The target is the Cu/Ag efflux protein CusF from Roseiarcus, or possibly one domain of it: MRRLRPVAMAIVALGLATSLAGGQEATSGIFAGHGRVEAVAPGTGALTIVHDDIEGFMPAMEMMYKVKTPDLSRDLRPGDAIDFKIDASTYTVIQVTRVLGAK

The starting design is a minibinder of 63 residues: MSREKKKEMLKKIFDKFLEMAEKGEAPEEYFFMKADGVELELSVEESKEEMEKKFKEFMEKLQ

The predicted pose of the binder on its target:
Amino acid sequence: MRRLRPVAMAIVALGLATSLAGGQEATSGIFAGHGRVEAVAPGTGALTIVHDDIEGFMPAMEMMYKVKTPDLSRDLRPGDAIDFKIDASTYTVIQVTRVLGAK
Amino acid sequence: MSREKKKEMLKKIFDKFLEMAEKGEAPEEYFFMKADGVELELSVEESKEEMEKKFKEFMEKLQ
């Protein structure tokens, strides 16, 4: 005669509605990236950047970005290493710092 | 980043450009991106159908 023991696990979870804001589809905020300038568009200053993964926002890729103001890219040249910040809601570069001596 | 999340993010970028191009509000005459060695270039003068076809082919080539 085999006897099976039912093990009843009753976990009484407090019915706290964890309001996980489930809006993970909407990307917002400011994200920091690192990359290298591939091109600067004349006139608009739009930046084509080859960049690393930007966690939570963008994979490693090359992409053309708008700049918030043309002066952000005025002194940048192809080949420059940069740290930058992007407004995720508009895909616009809002801050750029040239990184000296880095790859 | 997972492959699914990467493709979702690339789709959002494409949809945003398509939206702006359809409104005549694209900030540039073209859009460029390159991922996994695969390039995508779109012109605001292309039809929506041509742009969608190019994006579909781009996505199919990604890993």

The site on the target combines a loop carrying F57, M58 and P59, a strand running from M61 to K66, and the nearby T44 and Y91. The binder's first helix lies against the target's loop and methionines, while its first strand pairs with the target's strand, F32 and K34 making backbone hydrogen bonds to target M64 and E62. Between helix and strand, a binder loop places P27 on target K66 and E28 on target T44 and M64.

All structures and effects on binding described here come from computation, and none has been measured. Each candidate mutates the reference, the best design up to that point. Mutations are always in the binder.

K12N in the helix, with M33K in the strand, comes out behind in the prediction. N12 lacks the lysine's hydrogen bond to the backbone of target E25. M33 rests on target M61 and M63, whereas K33 contacts target E62 instead. The pose shifts, and binder F32 loses its backbone bond to target M64. A charged residue probably suits the methionine patch poorly, though either mutation could be responsible. The starting design remains the reference.

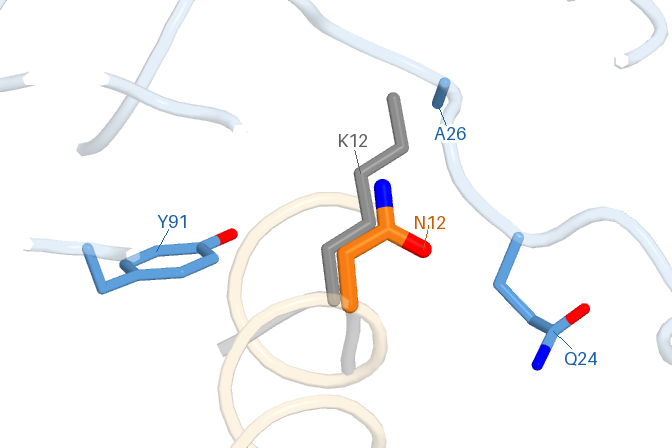
K12N near target Q24, A26 and Y91, with the old binder laid onto the new pose, the old side chain gray, the new one orange and target residues blue. Dashes in these pictures mark polar contacts in a single prediction; the discussion ignores those that don't recur across predictions.

With K12R in the helix and E25W in the loop, predicted affinity increases. The pose shifts, and R12 only grazes target E25, T27, F57 and Y91, giving up the lysine's hydrogen bond. Binder position 25 has no steady contact before or after, so these contacts do not explain the gain. Both mutations enter the reference.

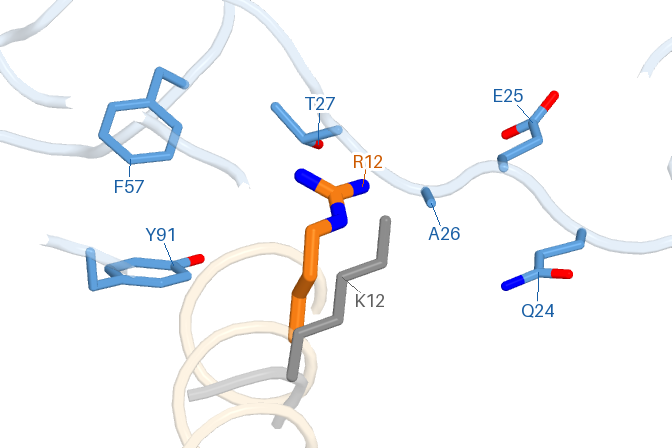
K12R among target E25, A26, T27, F57 and Y91.

The combination of K16V, F31L and F32L gives a large predicted loss, and the model cannot place the binder with confidence. In the reference, helix residue K16 bonds to the backbone of target S89 and lies on target Y91, while F31 and F32 touch target M63 and E62. Smaller aliphatic side chains may fail to fill these roles, but no single cause can be identified.

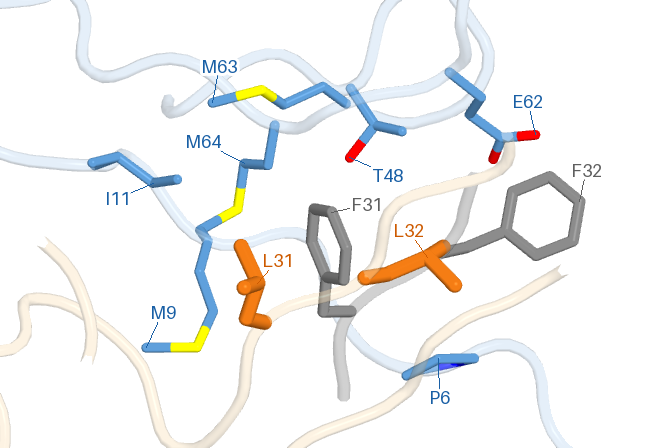
F31L and F32L, with target T48, E62, M63 and M64 among the residues drawn.

F31Y, in the strand, is predicted to improve binding. The phenylalanine sits against target M63, but the tyrosine merely brushes target M64. The gains appear elsewhere: binder F17 now reaches target M63, R12 bonds to the backbone of target F57, and the P27 backbone bonds to target T44. The added hydroxyl therefore seems to act indirectly, by changing how the binder settles. This candidate becomes the reference.

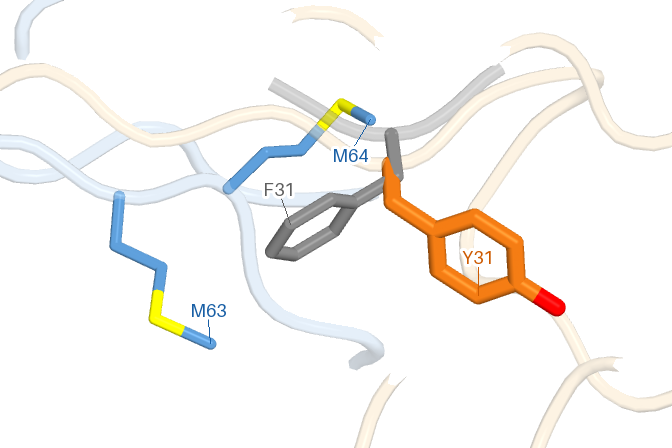
F31Y beside target M63 and M64.

Carrying M1L, F17M and E28A, the binder is less likely to bind, by the model. L1 keeps the contact with target P59, but M17 scarcely reaches target M63. Alanine at 28 gives up the glutamate's hydrogen bond to target T44 and most of its packing on target A41, T44 and M64. These losses at 17 and 28 are the likelier causes, and the reference stands.

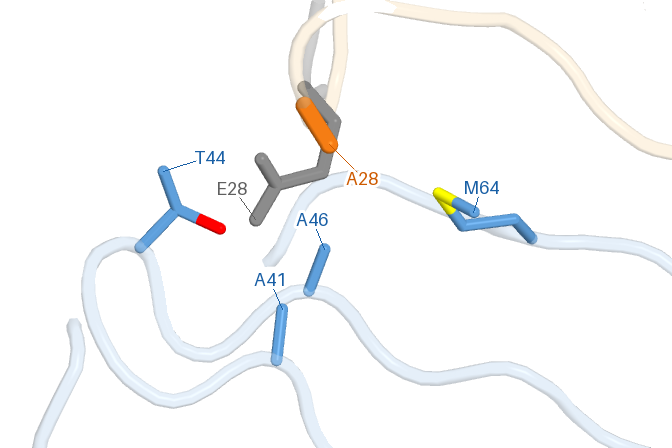
E28A near target A41, T44, A46 and M64.

R12K together with Y30I comes out far behind in the prediction. The arginine bonds to target T27 and the backbone of target F57, while the lysine finds no steady partner. In the strand, isoleucine covers target M64 much less than tyrosine does. Binder I13, F17 and P27 also lose contacts with the target's methionines, suggesting a wider loosening.

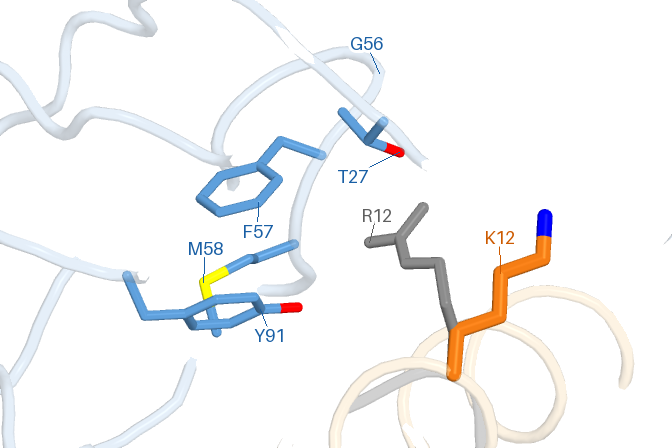
R12K near target T27, F57, M58 and Y91.

For I13V with P27N, predicted affinity decreases. Valine, one carbon smaller, keeps the helix's contacts with target M58, M63 and Y91 but misses target M61. In the loop, N27 still touches target K66, without the proline's packing on target M64 or its backbone bond to target T44. New contacts elsewhere, such as binder M9 with target G56, apparently do not compensate.

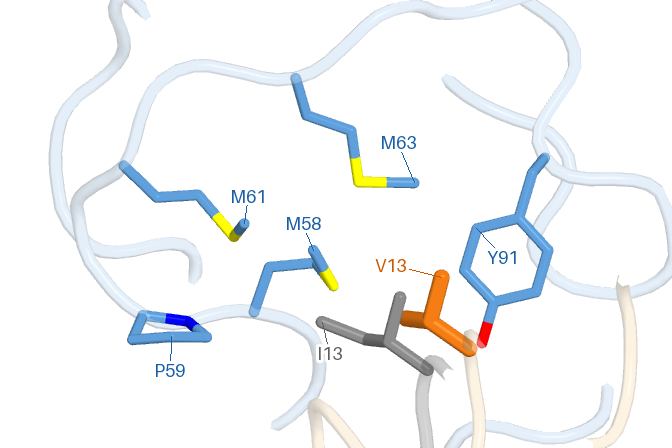
I13V among target M58, M61, M63 and Y91.

The helix mutations K6L and K16L are predicted to impair binding greatly. The leucines preserve the packing on target P59 and Y91, respectively, but L16 cannot bond to the backbone of target S89, and binder R12 lets go of target F57. A lysine offers both a hydrocarbon stem and a polar tip, and position 16 may need both, although K6L could contribute to the loss.

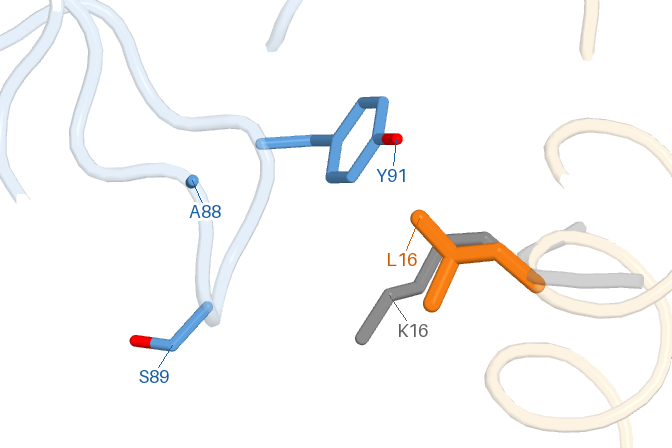
K16L beside target A88, S89 and Y91.

E28Q brings a large predicted loss. Glutamine retains the contact with target M64 but loses target A41 and T44, including the hydrogen bond. The pose shifts, and binder R12, I13 and F17 lose their contacts with target F57, M61 and M63, respectively. Here a single mutation removes the charge while preserving the size, so the carboxylate itself appears to matter, perhaps by anchoring the loop as a strong hydrogen bond acceptor. The reference keeps E28.

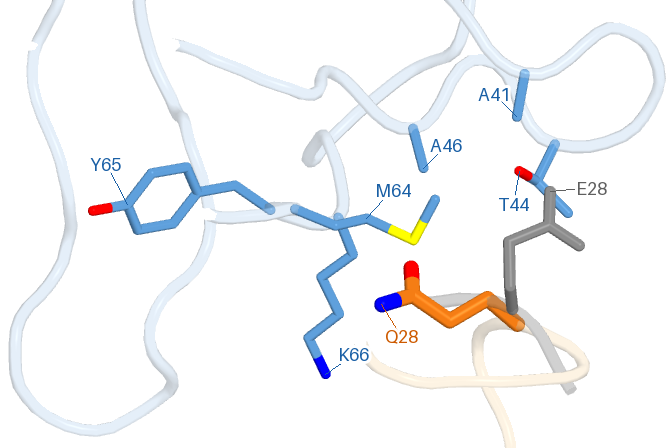
E28Q near target A41, T44, M64 and K66.

E8R, Y31F and S43A together come out ahead in the prediction. R8, in the helix, makes glancing contact with target G23 and E25, where the glutamate has no steady partner, and a positive charge may suit that acidic neighbor better. F31 brushes target M64 just as the tyrosine does, and position 43, in the second strand, makes no steady contact either way. Binder W25 gains a backbone bond to target K66. Credit cannot be divided, but the hydroxyl at 31 is evidently dispensable in this combination. All three mutations pass into the reference.

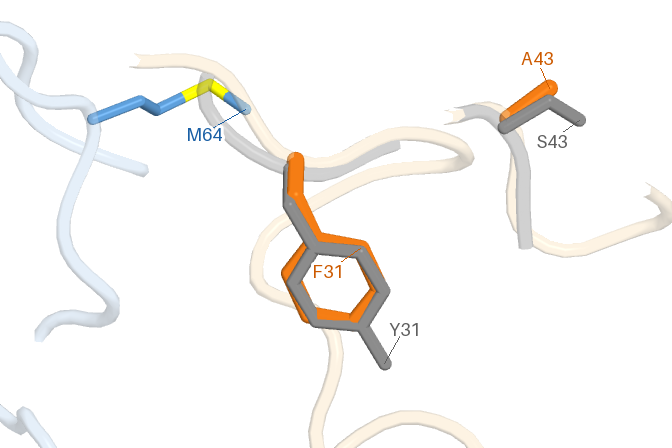
Y31F and S43A, with target M64.

With K16E and E28N, the binder is much less likely to bind, by the model. E16 trades the bond to the backbone of target S89 for one to target Y91. The shorter, neutral N28 keeps only target M64. The pose shifts, pulling binder F17 off target M63 and Y91, in a pattern that resembles E28Q.

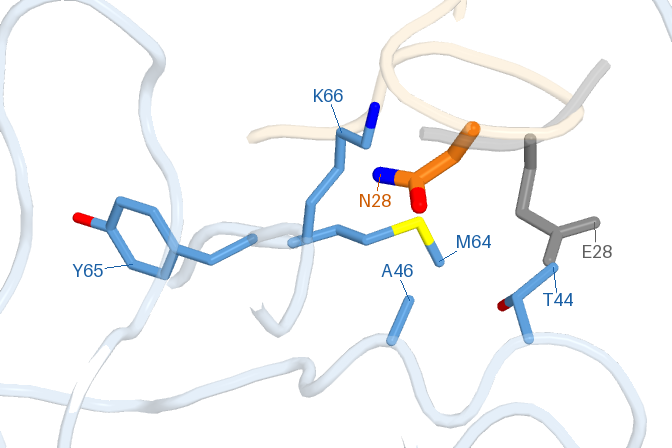
E28N near target T44, A46, M64 and K66, with the old binder laid onto the new pose.

Predicted affinity decreases sharply for E28K with Y30M. The reversed charge at 28 leaves no steady contact, and M30 hardly touches target M64. Binder E29 takes over a hydrogen bond to target T44, and R8 forms a salt bridge with target E25, but F17 and M20 leave target Y91. The new polar contacts seem a poor exchange for the lost anchor and packing.

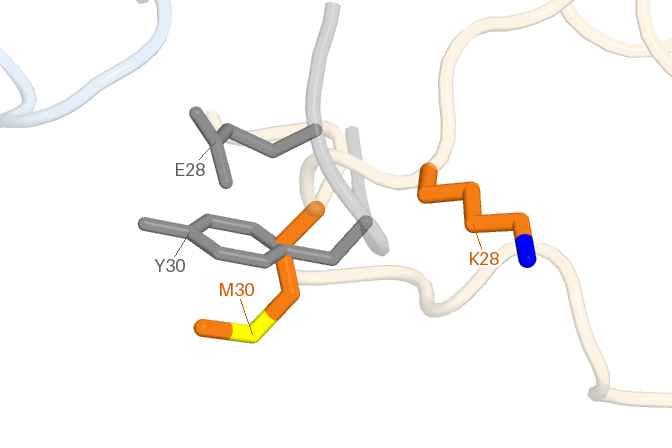
E28K and Y30M, with the old binder laid onto the new pose and no target residue close enough to draw.

R12K, K16R and E29P produce a large predicted loss. R16 preserves the lysine's contacts with target S89 and Y91, while K12 lacks the arginine's bonds to the backbone of target A26 and F57. Position 29 has no steady contact in either form, though proline could constrain the loop. The pose shifts, and binder I13 and F17 come away from target M61 and M63.

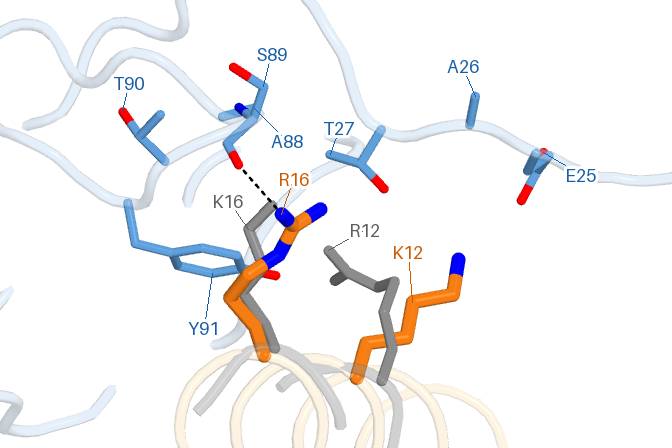
R12K and K16R near target E25, A26, T27, S89 and Y91.

R12Q leaves predicted binding about unchanged. Glutamine gives up the bonds to the backbone of target A26 and F57 and only skims target Y91. Those bonds thus seem to add little, which cautions against blaming the earlier R12K losses on their absence. The reference retains R12.

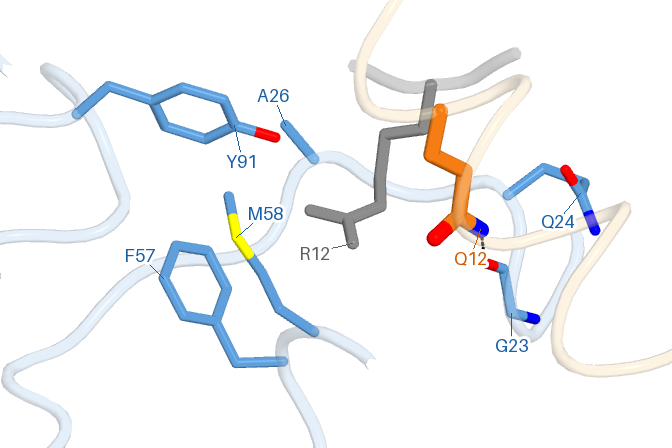
R12Q near target A26, F57, M58 and Y91.

The loop mutations A26W and E28K come out well behind in the prediction. Tryptophan lies against target M64 and K66, where alanine only grazes K66, but K28 again has no steady partner. Binder F17 loses target M63 and Y91, and K6 loses target P59. Any benefit from the larger ring is apparently outweighed.

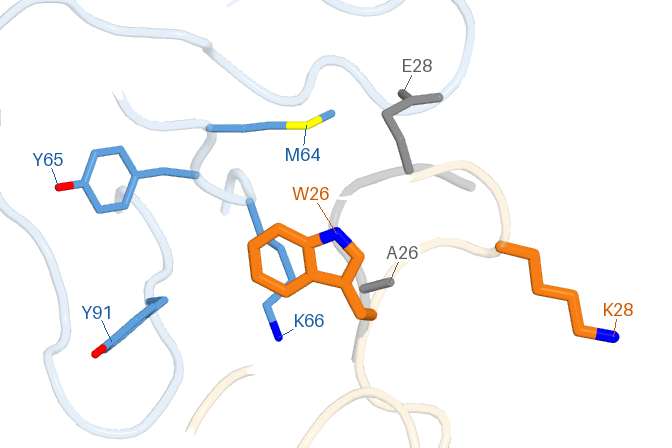
A26W and E28K, with target M64, Y65, K66 and Y91 and the old binder laid onto the new pose.

M9L, M20I and P27F are predicted to impair binding severely. In the helix, L9 keeps target P59 but loses target F57 and M58, and I20 no longer reaches target Y91. F27 spreads over target A46, M64, Y65 and K66, more than proline does, yet binder W25 loses its backbone bond and F17 its packing. The branched replacements may lack methionine's reach, or the new ring may displace the loop.

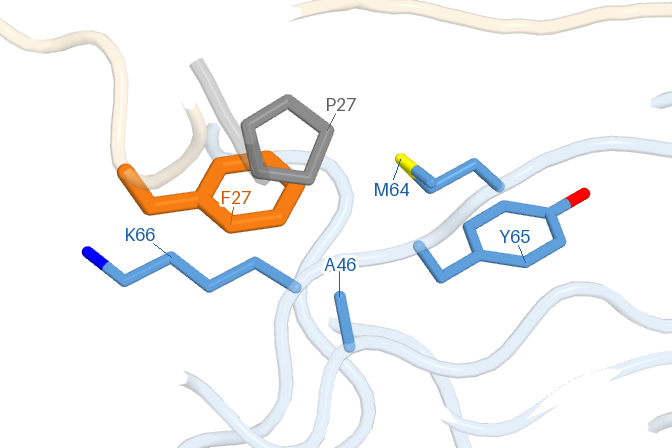
P27F against target A46, M64, Y65 and K66.

Combining I13V, F32R and M33I makes the binder far less likely to bind, by the model. V13 again misses target M61, while I33 preserves the contacts with target M61 and M63. R32 loses both the phenylalanine's packing on target T48, E62 and M64 and its backbone bond to M64. Weakened strand pairing is a plausible cause, though it is not isolated.

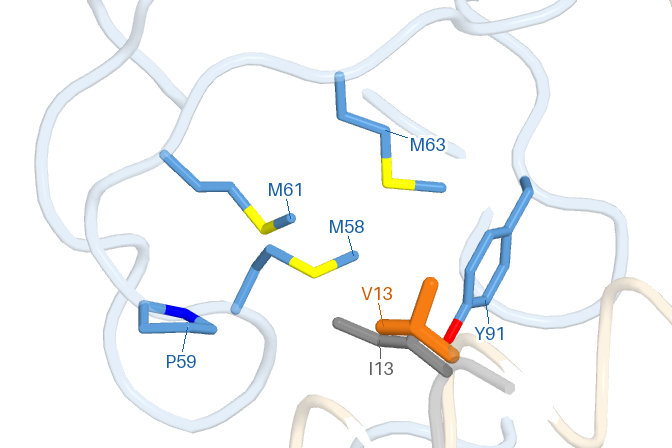
I13V near target M58, P59, M61, M63 and Y91.

R12Y, E28P and Y30F lead to a large predicted loss, with no reliable pose from which to read contacts. They remove the arginine's hydrogen bond donors, the carboxylate that meets target T44, and the hydroxyl of the ring on target M64. The earlier candidates make E28P the leading suspect.

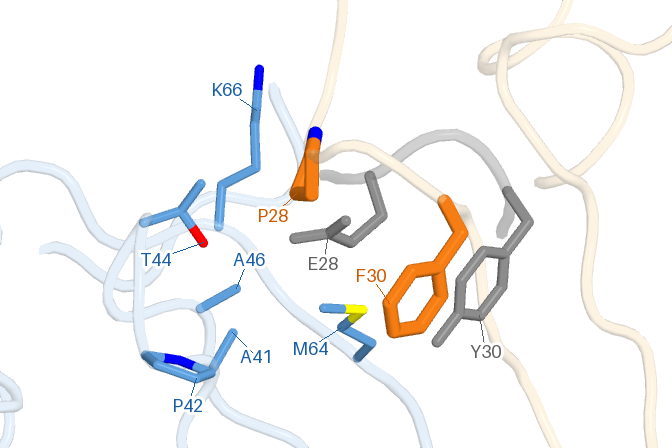
E28P and Y30F near target A41, T44, M64 and K66.

The best design overall is the reference carrying E8R, K12R, E25W and S43A, with position 31 back to phenylalanine. It comes out far ahead of the start in the prediction, and its interface is modelled with confidence: MSREKKKRMLKRIFDKFLEMAEKGWAPEEYFFMKADGVELELAVEESKEEMEKKFKEFMEKLQ

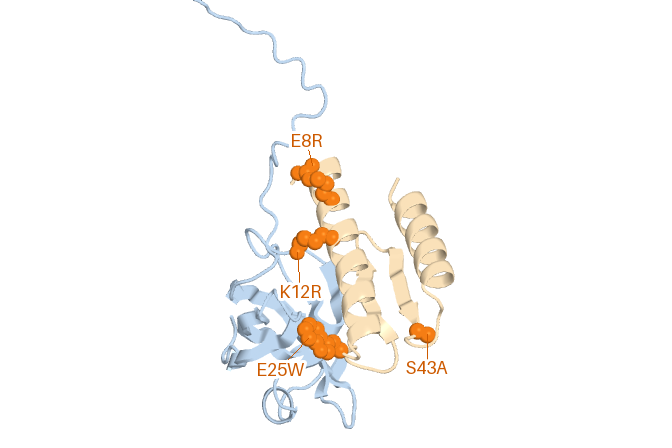
The whole final complex, with the target pale blue, the binder pale orange and the side chains that differ from the start as orange spheres.

Against this target, the predictions favor a hydrophobic helix face: binder M9, L10, I13, F17 and M20 cover target F57, M58, P59, M61, M63 and Y91, with K16 adding a hydrogen bond donor for the backbone of target S89. They favor a strand paired through the backbone of binder F32 and K34, with aromatic rings at 30 and 32 over target M64 and a nonpolar residue at 33. Most clearly, they favor glutamate at binder position 28, facing target T44 and preceded by P27. Every candidate that replaces it falls behind, even the one with glutamine alone.

There is more freedom at binder position 12, where arginine and glutamine fare alike, and at 31, where both phenylalanine and tyrosine appear in improved designs. The predictions argue against neutralizing or reversing the charge at 28. Less firmly, because the mutations come in groups, they argue against shortening the helix's hydrophobic side chains, placing charges at 32 or 33, and adding loop bulk at the expense of F17's contact with target M63.